# Fitting a minibinder to a helical face of a DNA-binding protein

The target is a double-stranded DNA-binding protein, or possibly one domain of it. Its helical binding site mixes valines and aromatic rings with hydroxyls, amides and carboxylates. The chemical problem is to cover the nonpolar groups while leaving the polar ones a partner or access to water.

Target sequence: MAKKLENKVELHDLNDEQRKRLGDGLTNAVVQLTYHKSVKESYKEFINSLADELGIDAGTIRAAAARMEKGDFFEKVRKQDEIETMLQITGNLPAEDDE

Starting binder sequence: STEGQVNRLMAAQDRVARAIDDGSMELDELKRETVIVLKAMPKQAKKTHQAVKEAEDPEEKEFLRELLHELFAANARFHAKVPEFIDMLQRQMQ

This is the structural model for those sequences.
Amino acid sequence: MAKKLENKVELHDLNDEQRKRLGDGLTNAVVQLTYHKSVKESYKEFINSLADELGIDAGTIRAAAARMEKGDFFEKVRKQDEIETMLQITGNLPAEDDE
Amino acid sequence: STEGQVNRLMAAQDRVARAIDDGSMELDELKRETVIVLKAMPKQAKKTHQAVKEAEDPEEKEFLRELLHELFAANARFHAKVPEFIDMLQRQMQ
């Protein structure tokens, strides 16, 4: 029993006013998606350039920024300790070179 | 040149931001220009950073780093204007 219930209206039955509203909405959506991608990718390039300038690992800078933004440093430390414990008690903790 | 490319992008960022503020550009044109500039920014930042890494002359390397800093600053001002354009598009739907 496979049902496709994606649309409550046949798209070809939309009137001119509804078609214009859909077109305007799609225009807005494209701009919003483009903006979101631009911010995200520019942030990535900013971090990469900063990392290179300072000689610091980019991943570590991103992690630090995320902790500052959310304010969850100690919560993340506690959760990391829990994960490590889970790996220890199940015999799955990686050895030395994973440090 | 990398300097020429960056200067043209920053000029485009300023021009589009100004058009958002003063309504001097037709809406369809403003959408096209905004999308073009938004897509160009991360590409240019990556290319300019690559040029920094490849520069052998320390003075050229420092110049390119300063240029990249200027590009990020200009982009921050431009990105701050894009929500205003999105608001214009939302109001058009009403």

All structures and binding effects here are computed rather than measured, and may be mistaken. Each step is compared with the parent sequence, the best design up to that point. Substitutions are always in the binder, which meets the target through its second and third helices.

## Step 1: L38Y

Computed against the parent sequence, L38Y is negative for binding. Leucine, on helix 2, rests against target T34, Y35 and S38, with a backbone hydrogen bond to S38. Tyrosine keeps these contacts, but binder H79 loses its hydrogen bonds to target Y35 and S38. The larger ring may crowd the histidine.

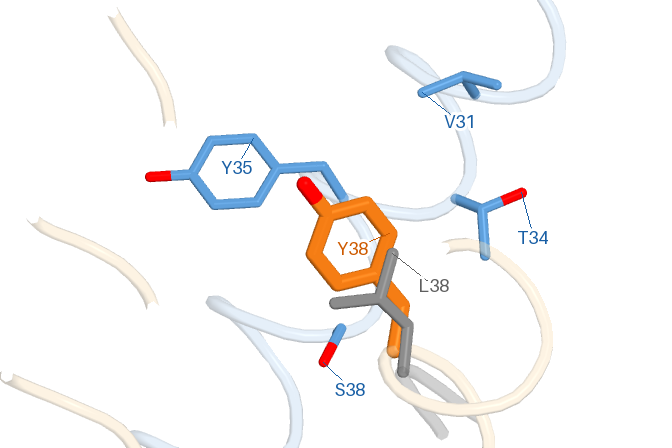
L38Y beside target V31, T34, Y35 and S38, with the old side chain gray, the new one orange and target residues blue. The close-ups each come from a single predicted structure, whose polar contacts are dashed; the text goes by what most predictions agree on, which may be fewer bonds.

## Step 2: L38I

The L38I variant is predicted to bind far worse than the parent sequence, and no reliable complex emerges. Isoleucine matches leucine in size but branches next to the backbone, so the site around target Y35 seems sensitive to shape as well as hydrophobicity.

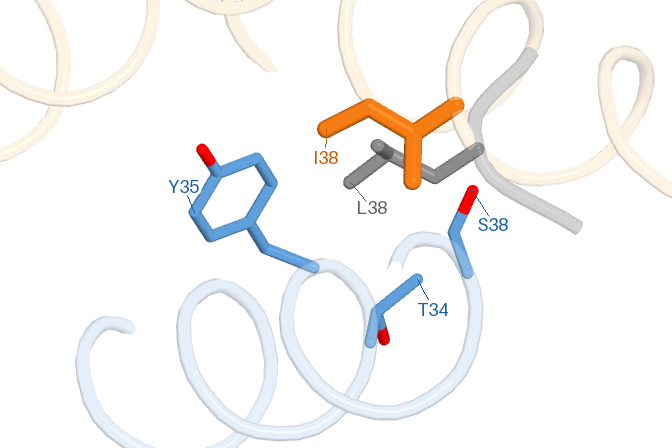
L38I with target T34, Y35 and S38.

## Step 3: A45K and Q92E

For A45K with Q92E, predicted affinity stays about level. Alanine touches target E45, and lysine also reaches target S42 to form hydrogen bonds. Glutamate gives up glutamine's faint contact with target K20. Elsewhere, binder H69 loses its hydrogen bond to target E53, so gains and losses may cancel. Neither substitution is kept.

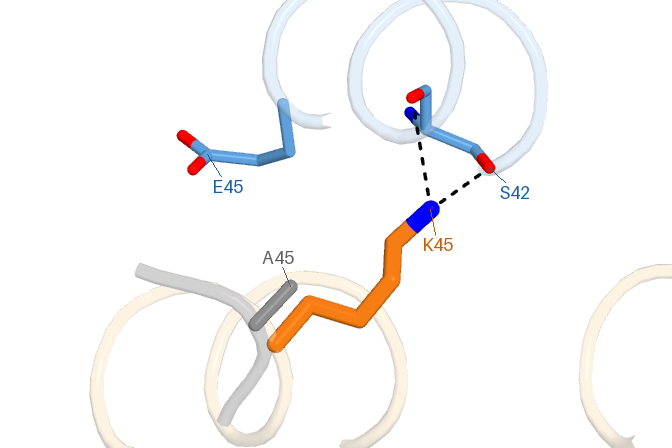
A45K with target S42 and E45.

## Step 4: K31N and A45G

The takeaway for K31N with A45G is that modelled binding holds roughly steady. Lysine lies against target T27, which the shorter asparagine only grazes, and glycine loses alanine's contact with target E45. Neither original contact appears essential, and the parent sequence stays.

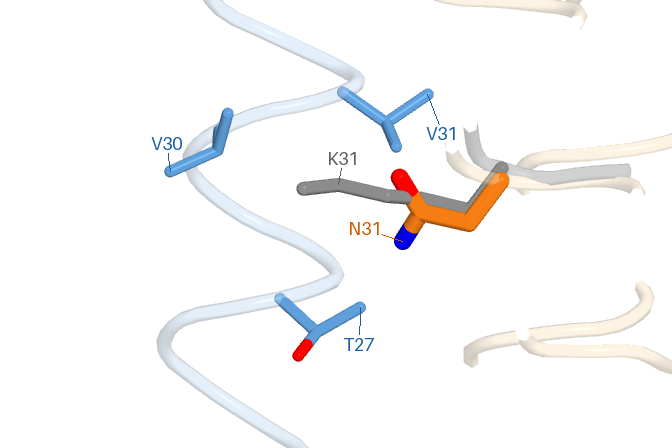
K31N with target T27, V30 and V31.

## Step 5: K53R and V82D

Computed together, K53R and V82D are strongly negative for binding, leaving no dependable pose. In the parent sequence, K53 touches target D52 and V82 meets target Y35. Putting a carboxylate against that ring could carry a high desolvation cost, but the two substitutions cannot be separated.

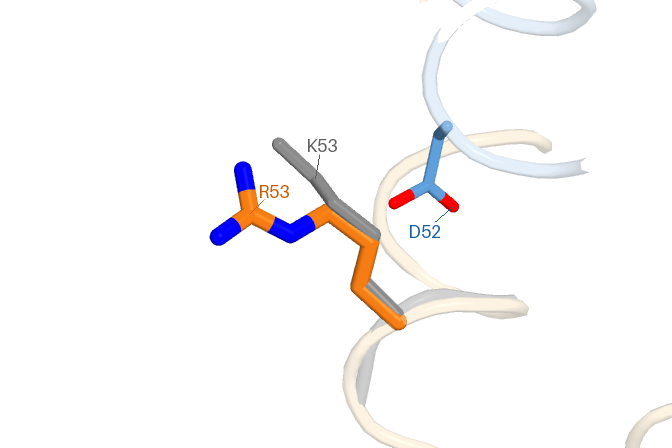
K53R near target D52, with the variant laid onto the earlier design's pose.

## Step 6: M41A

The M41A variant is predicted to bind better, and it becomes the parent sequence. Methionine, on helix 2, only brushes target S38 and S42, and alanine only S38. Elsewhere, binder K31 gains hydrogen bonds to target T27 and N28, and binder V35 meets target V31, while binder H69 and Q90 lose hydrogen bonds. Removing a bulky side chain may let the helices settle differently.

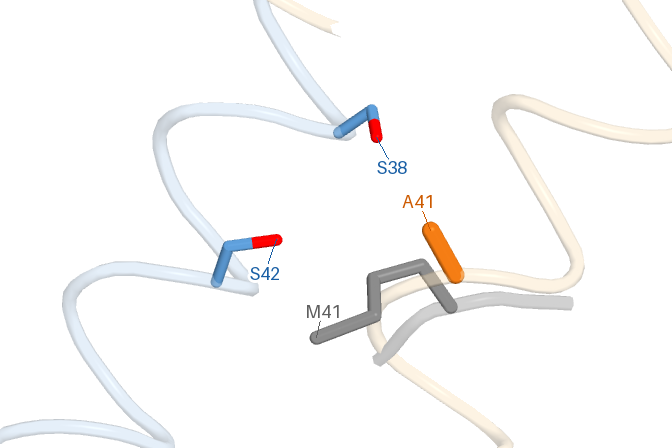
M41A with target S38 and S42.

## Step 7: F72R

For F72R, predicted affinity is about level with the parent sequence. Phenylalanine, on helix 3, covers target E45, F46 and S49. Arginine forms a salt bridge with E45 and a hydrogen bond to S49 but leaves F46. Polar pairing apparently offsets the lost aromatic contact, and the substitution is not retained.

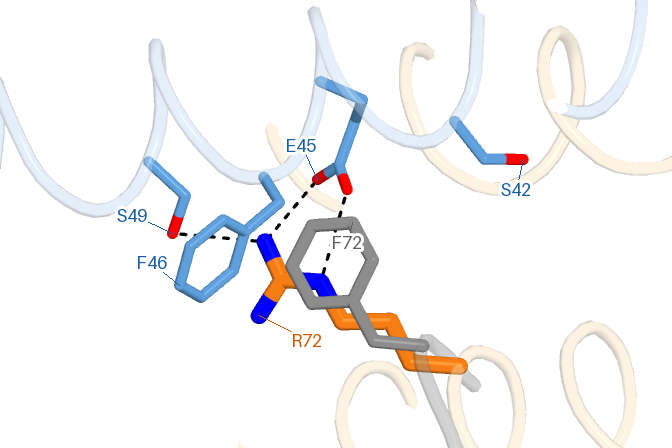
F72R with target S42, E45, F46 and S49.

## Step 8: V35W and F72Y

With V35W and F72Y, modelled binding deteriorates sharply, and the binder cannot be placed with confidence. The original valine sits against target V31 and T34, where tryptophan may be too large. Tyrosine also adds a hydroxyl to the ring facing target F46, so either substitution could be responsible.

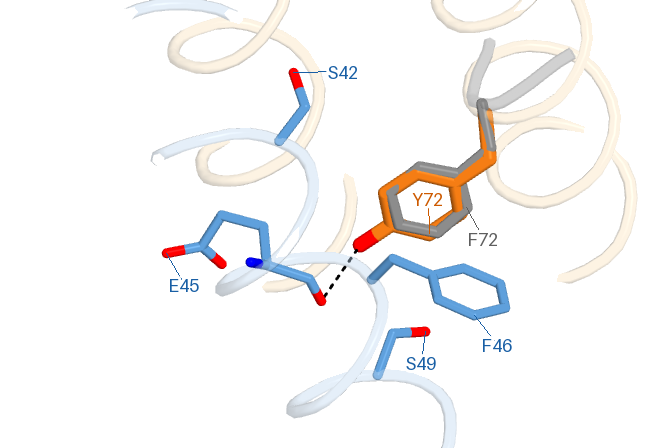
F72Y with target S42, E45, F46 and S49.

## Step 9: V82K

Computed against the parent sequence, V82K is negative for binding. Lysine, like valine, touches target Y35, but binder H79 loses its backbone hydrogen bond to that residue and binder K39 leaves target T34. Both charged replacements tried here occur in poorer variants, suggesting that this position prefers a compact nonpolar group.

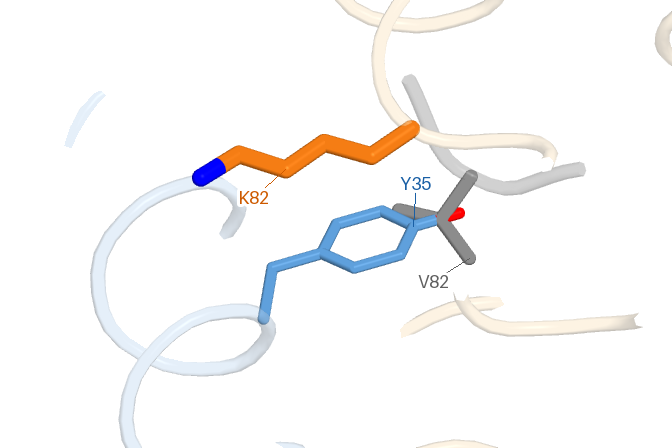
V82K with target Y35.

## Step 10: L68T

The L68T variant is predicted to bind worse. Both side chains make only marginal contact with target S49, so direct contacts explain little. Farther off, binder K31 loses its hydrogen bonds and binder V35 leaves target V31. Threonine, which favors helices less than leucine, may disturb helix 3.

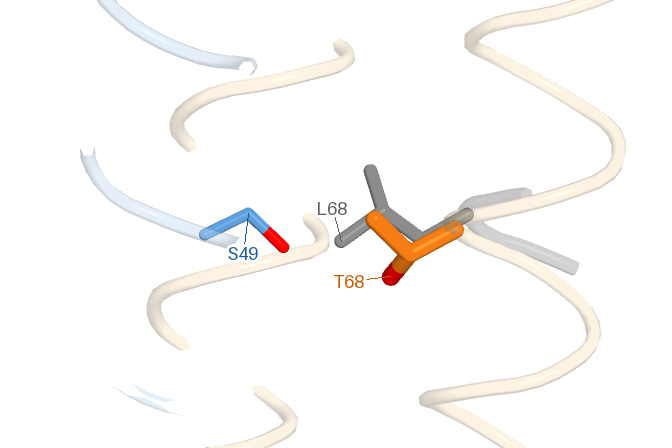
L68T with target S49.

## Step 11: L38M and L89Y

For L38M with L89Y, predicted affinity falls steeply. Methionine stays against target T34 and Y35 but no longer nestles against S38, although the backbone hydrogen bond remains. At position 89, leucine touches target N28 and V31, whereas tyrosine touches T27 and N28. Binder V35 also loses target V31. Uncovering that valine may be costly, though neither substitution is tested alone.

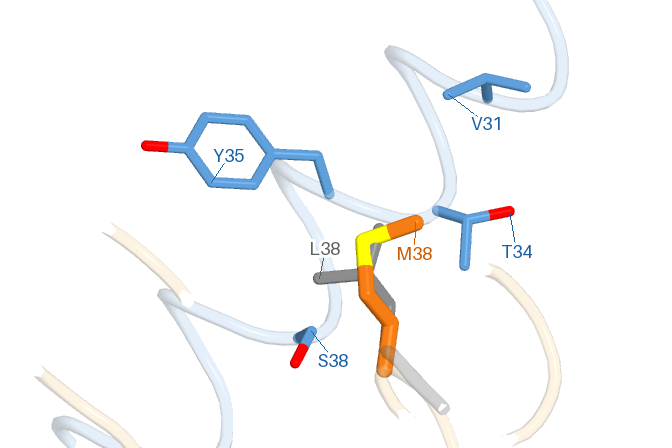
L38M with target V31, T34, Y35 and S38.

## Step 12: F72H and P83A

The takeaway for F72H with P83A is that modelled binding improves, and both enter the parent sequence. Histidine keeps phenylalanine's contacts with target E45 and F46 and adds a hydrogen bond to S49, combining a flat ring with polar nitrogens. Alanine touches target Y35 as proline does, and restores a backbone NH that may steady helix 3. Binder H69 also regains its hydrogen bond to target E53. Either substitution, or both, could account for the gain.

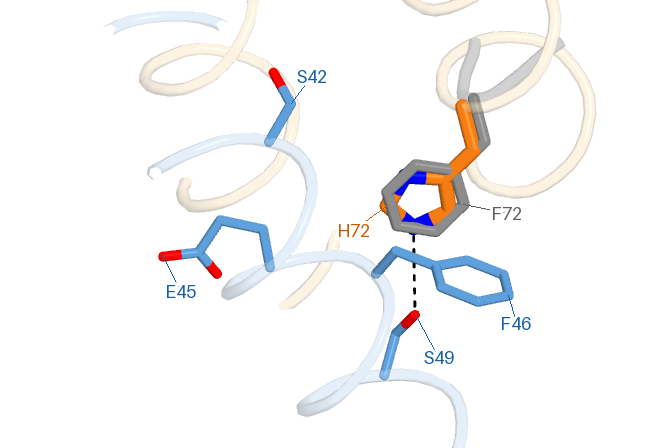
F72H with target S42, E45, F46 and S49.

## Step 13: E54A

Computed against the parent sequence, E54A is essentially flat for binding and is not kept. Neither side chain has a lasting contact with the target, so this helix 2 charge seems to matter little.

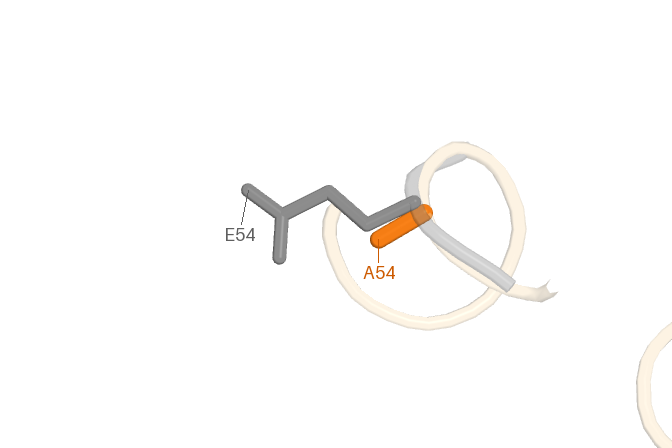
E54A, with no target residue close enough to be drawn.

## Step 14: E54A and R65Q

The variant with E54A and R65Q is predicted to bind about equally well, so the parent sequence stands. Position 54 remains clear of the target. Binder R65 forms a salt bridge with target D52 in the starting design but now only skims E53, against which glutamine rests. Since E54A alone changes little, the arginine appears dispensable.

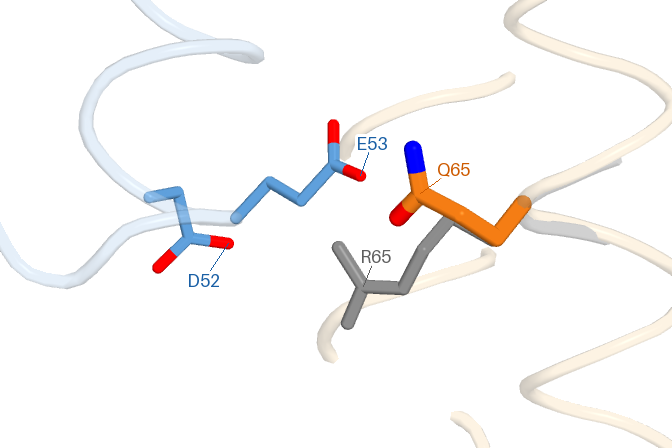
R65Q with target D52 and E53.

## Step 15: K31R and L38A

For K31R with L38A, predicted affinity falls. Arginine reproduces lysine's hydrogen bonds to target T27 and N28. Alanine keeps the backbone hydrogen bond to target S38 but loses leucine's close fit against T34, Y35 and S38. That lost packing is the likelier cause, although the pairing prevents certainty.

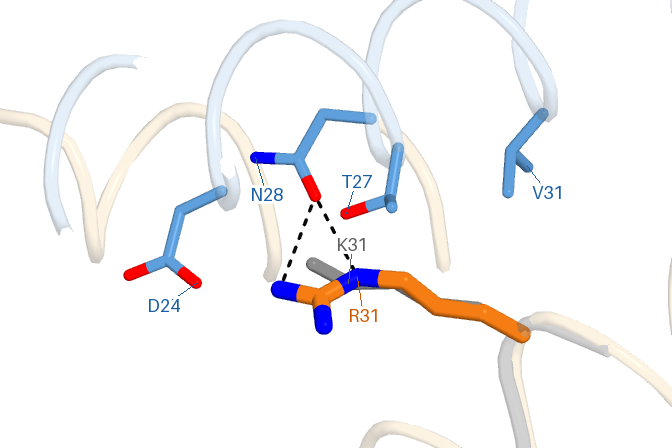
K31R with target D24, T27, N28 and V31.

## Step 16: E62A and R65Q

With E62A and R65Q, modelled binding holds about steady, and neither is retained. Position 62 makes no stable target contact as glutamate or alanine, and glutamine again lies against target E53. Charges at this end of helix 3 seem to contribute little.

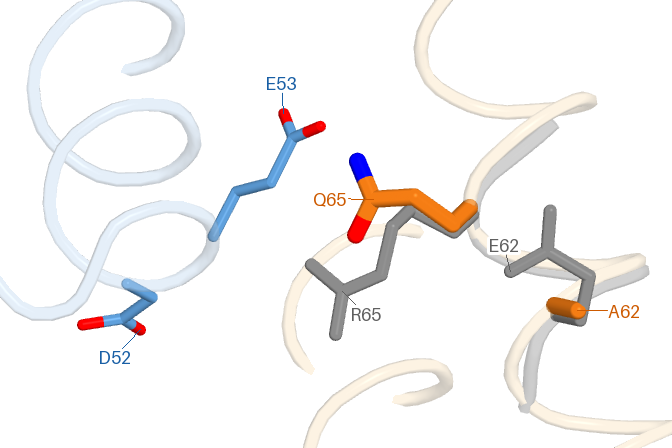
R65Q and E62A with target D52 and E53.

## The resulting design

The best design carries M41A, F72H and P83A. It is predicted to bind far better than the starting design, with a confidently modelled interface.

Final binder sequence: STEGQVNRLMAAQDRVARAIDDGSMELDELKRETVIVLKAAPKQAKKTHQAVKEAEDPEEKEFLRELLHELHAANARFHAKVAEFIDMLQRQMQ

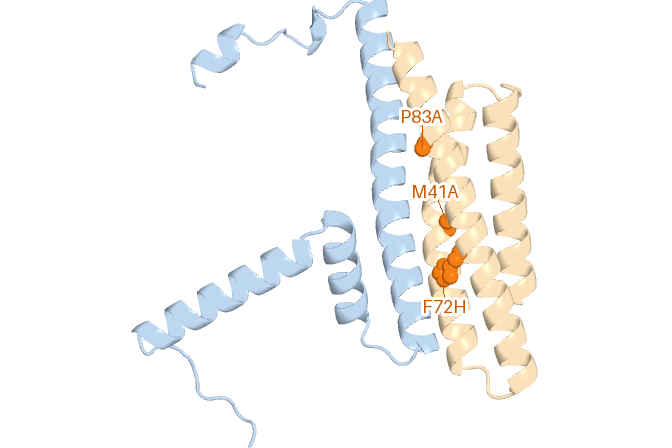
The whole final complex, with the target pale blue, the binder pale orange and side chains that differ from the start as orange spheres.

## What this target wants from a binder

The predictions favor closely fitted nonpolar side chains around target V31, T34 and Y35, supplied by binder V35, L38, V82, A83 and I86. Leucine is preferred at 38, since every variant replacing it fares worse, and a small residue is favored at 41.

Polar groups border this patch. Binder K31 hydrogen bonds to target T27 and N28, H79 to S38, H49 to D52 and H69 to E53. At binder position 72, histidine offers both a ring for target F46 and a partner for S49, though its predicted benefit is seen only alongside P83A.

The predictions argue against charge at binder position 82 and threonine at 68, and, less certainly, against large aromatics at 35 and 89. Removing charges at 54, 62 or 65 makes little difference, and a new salt bridge or hydrogen bond brings no assured gain when other contacts are lost.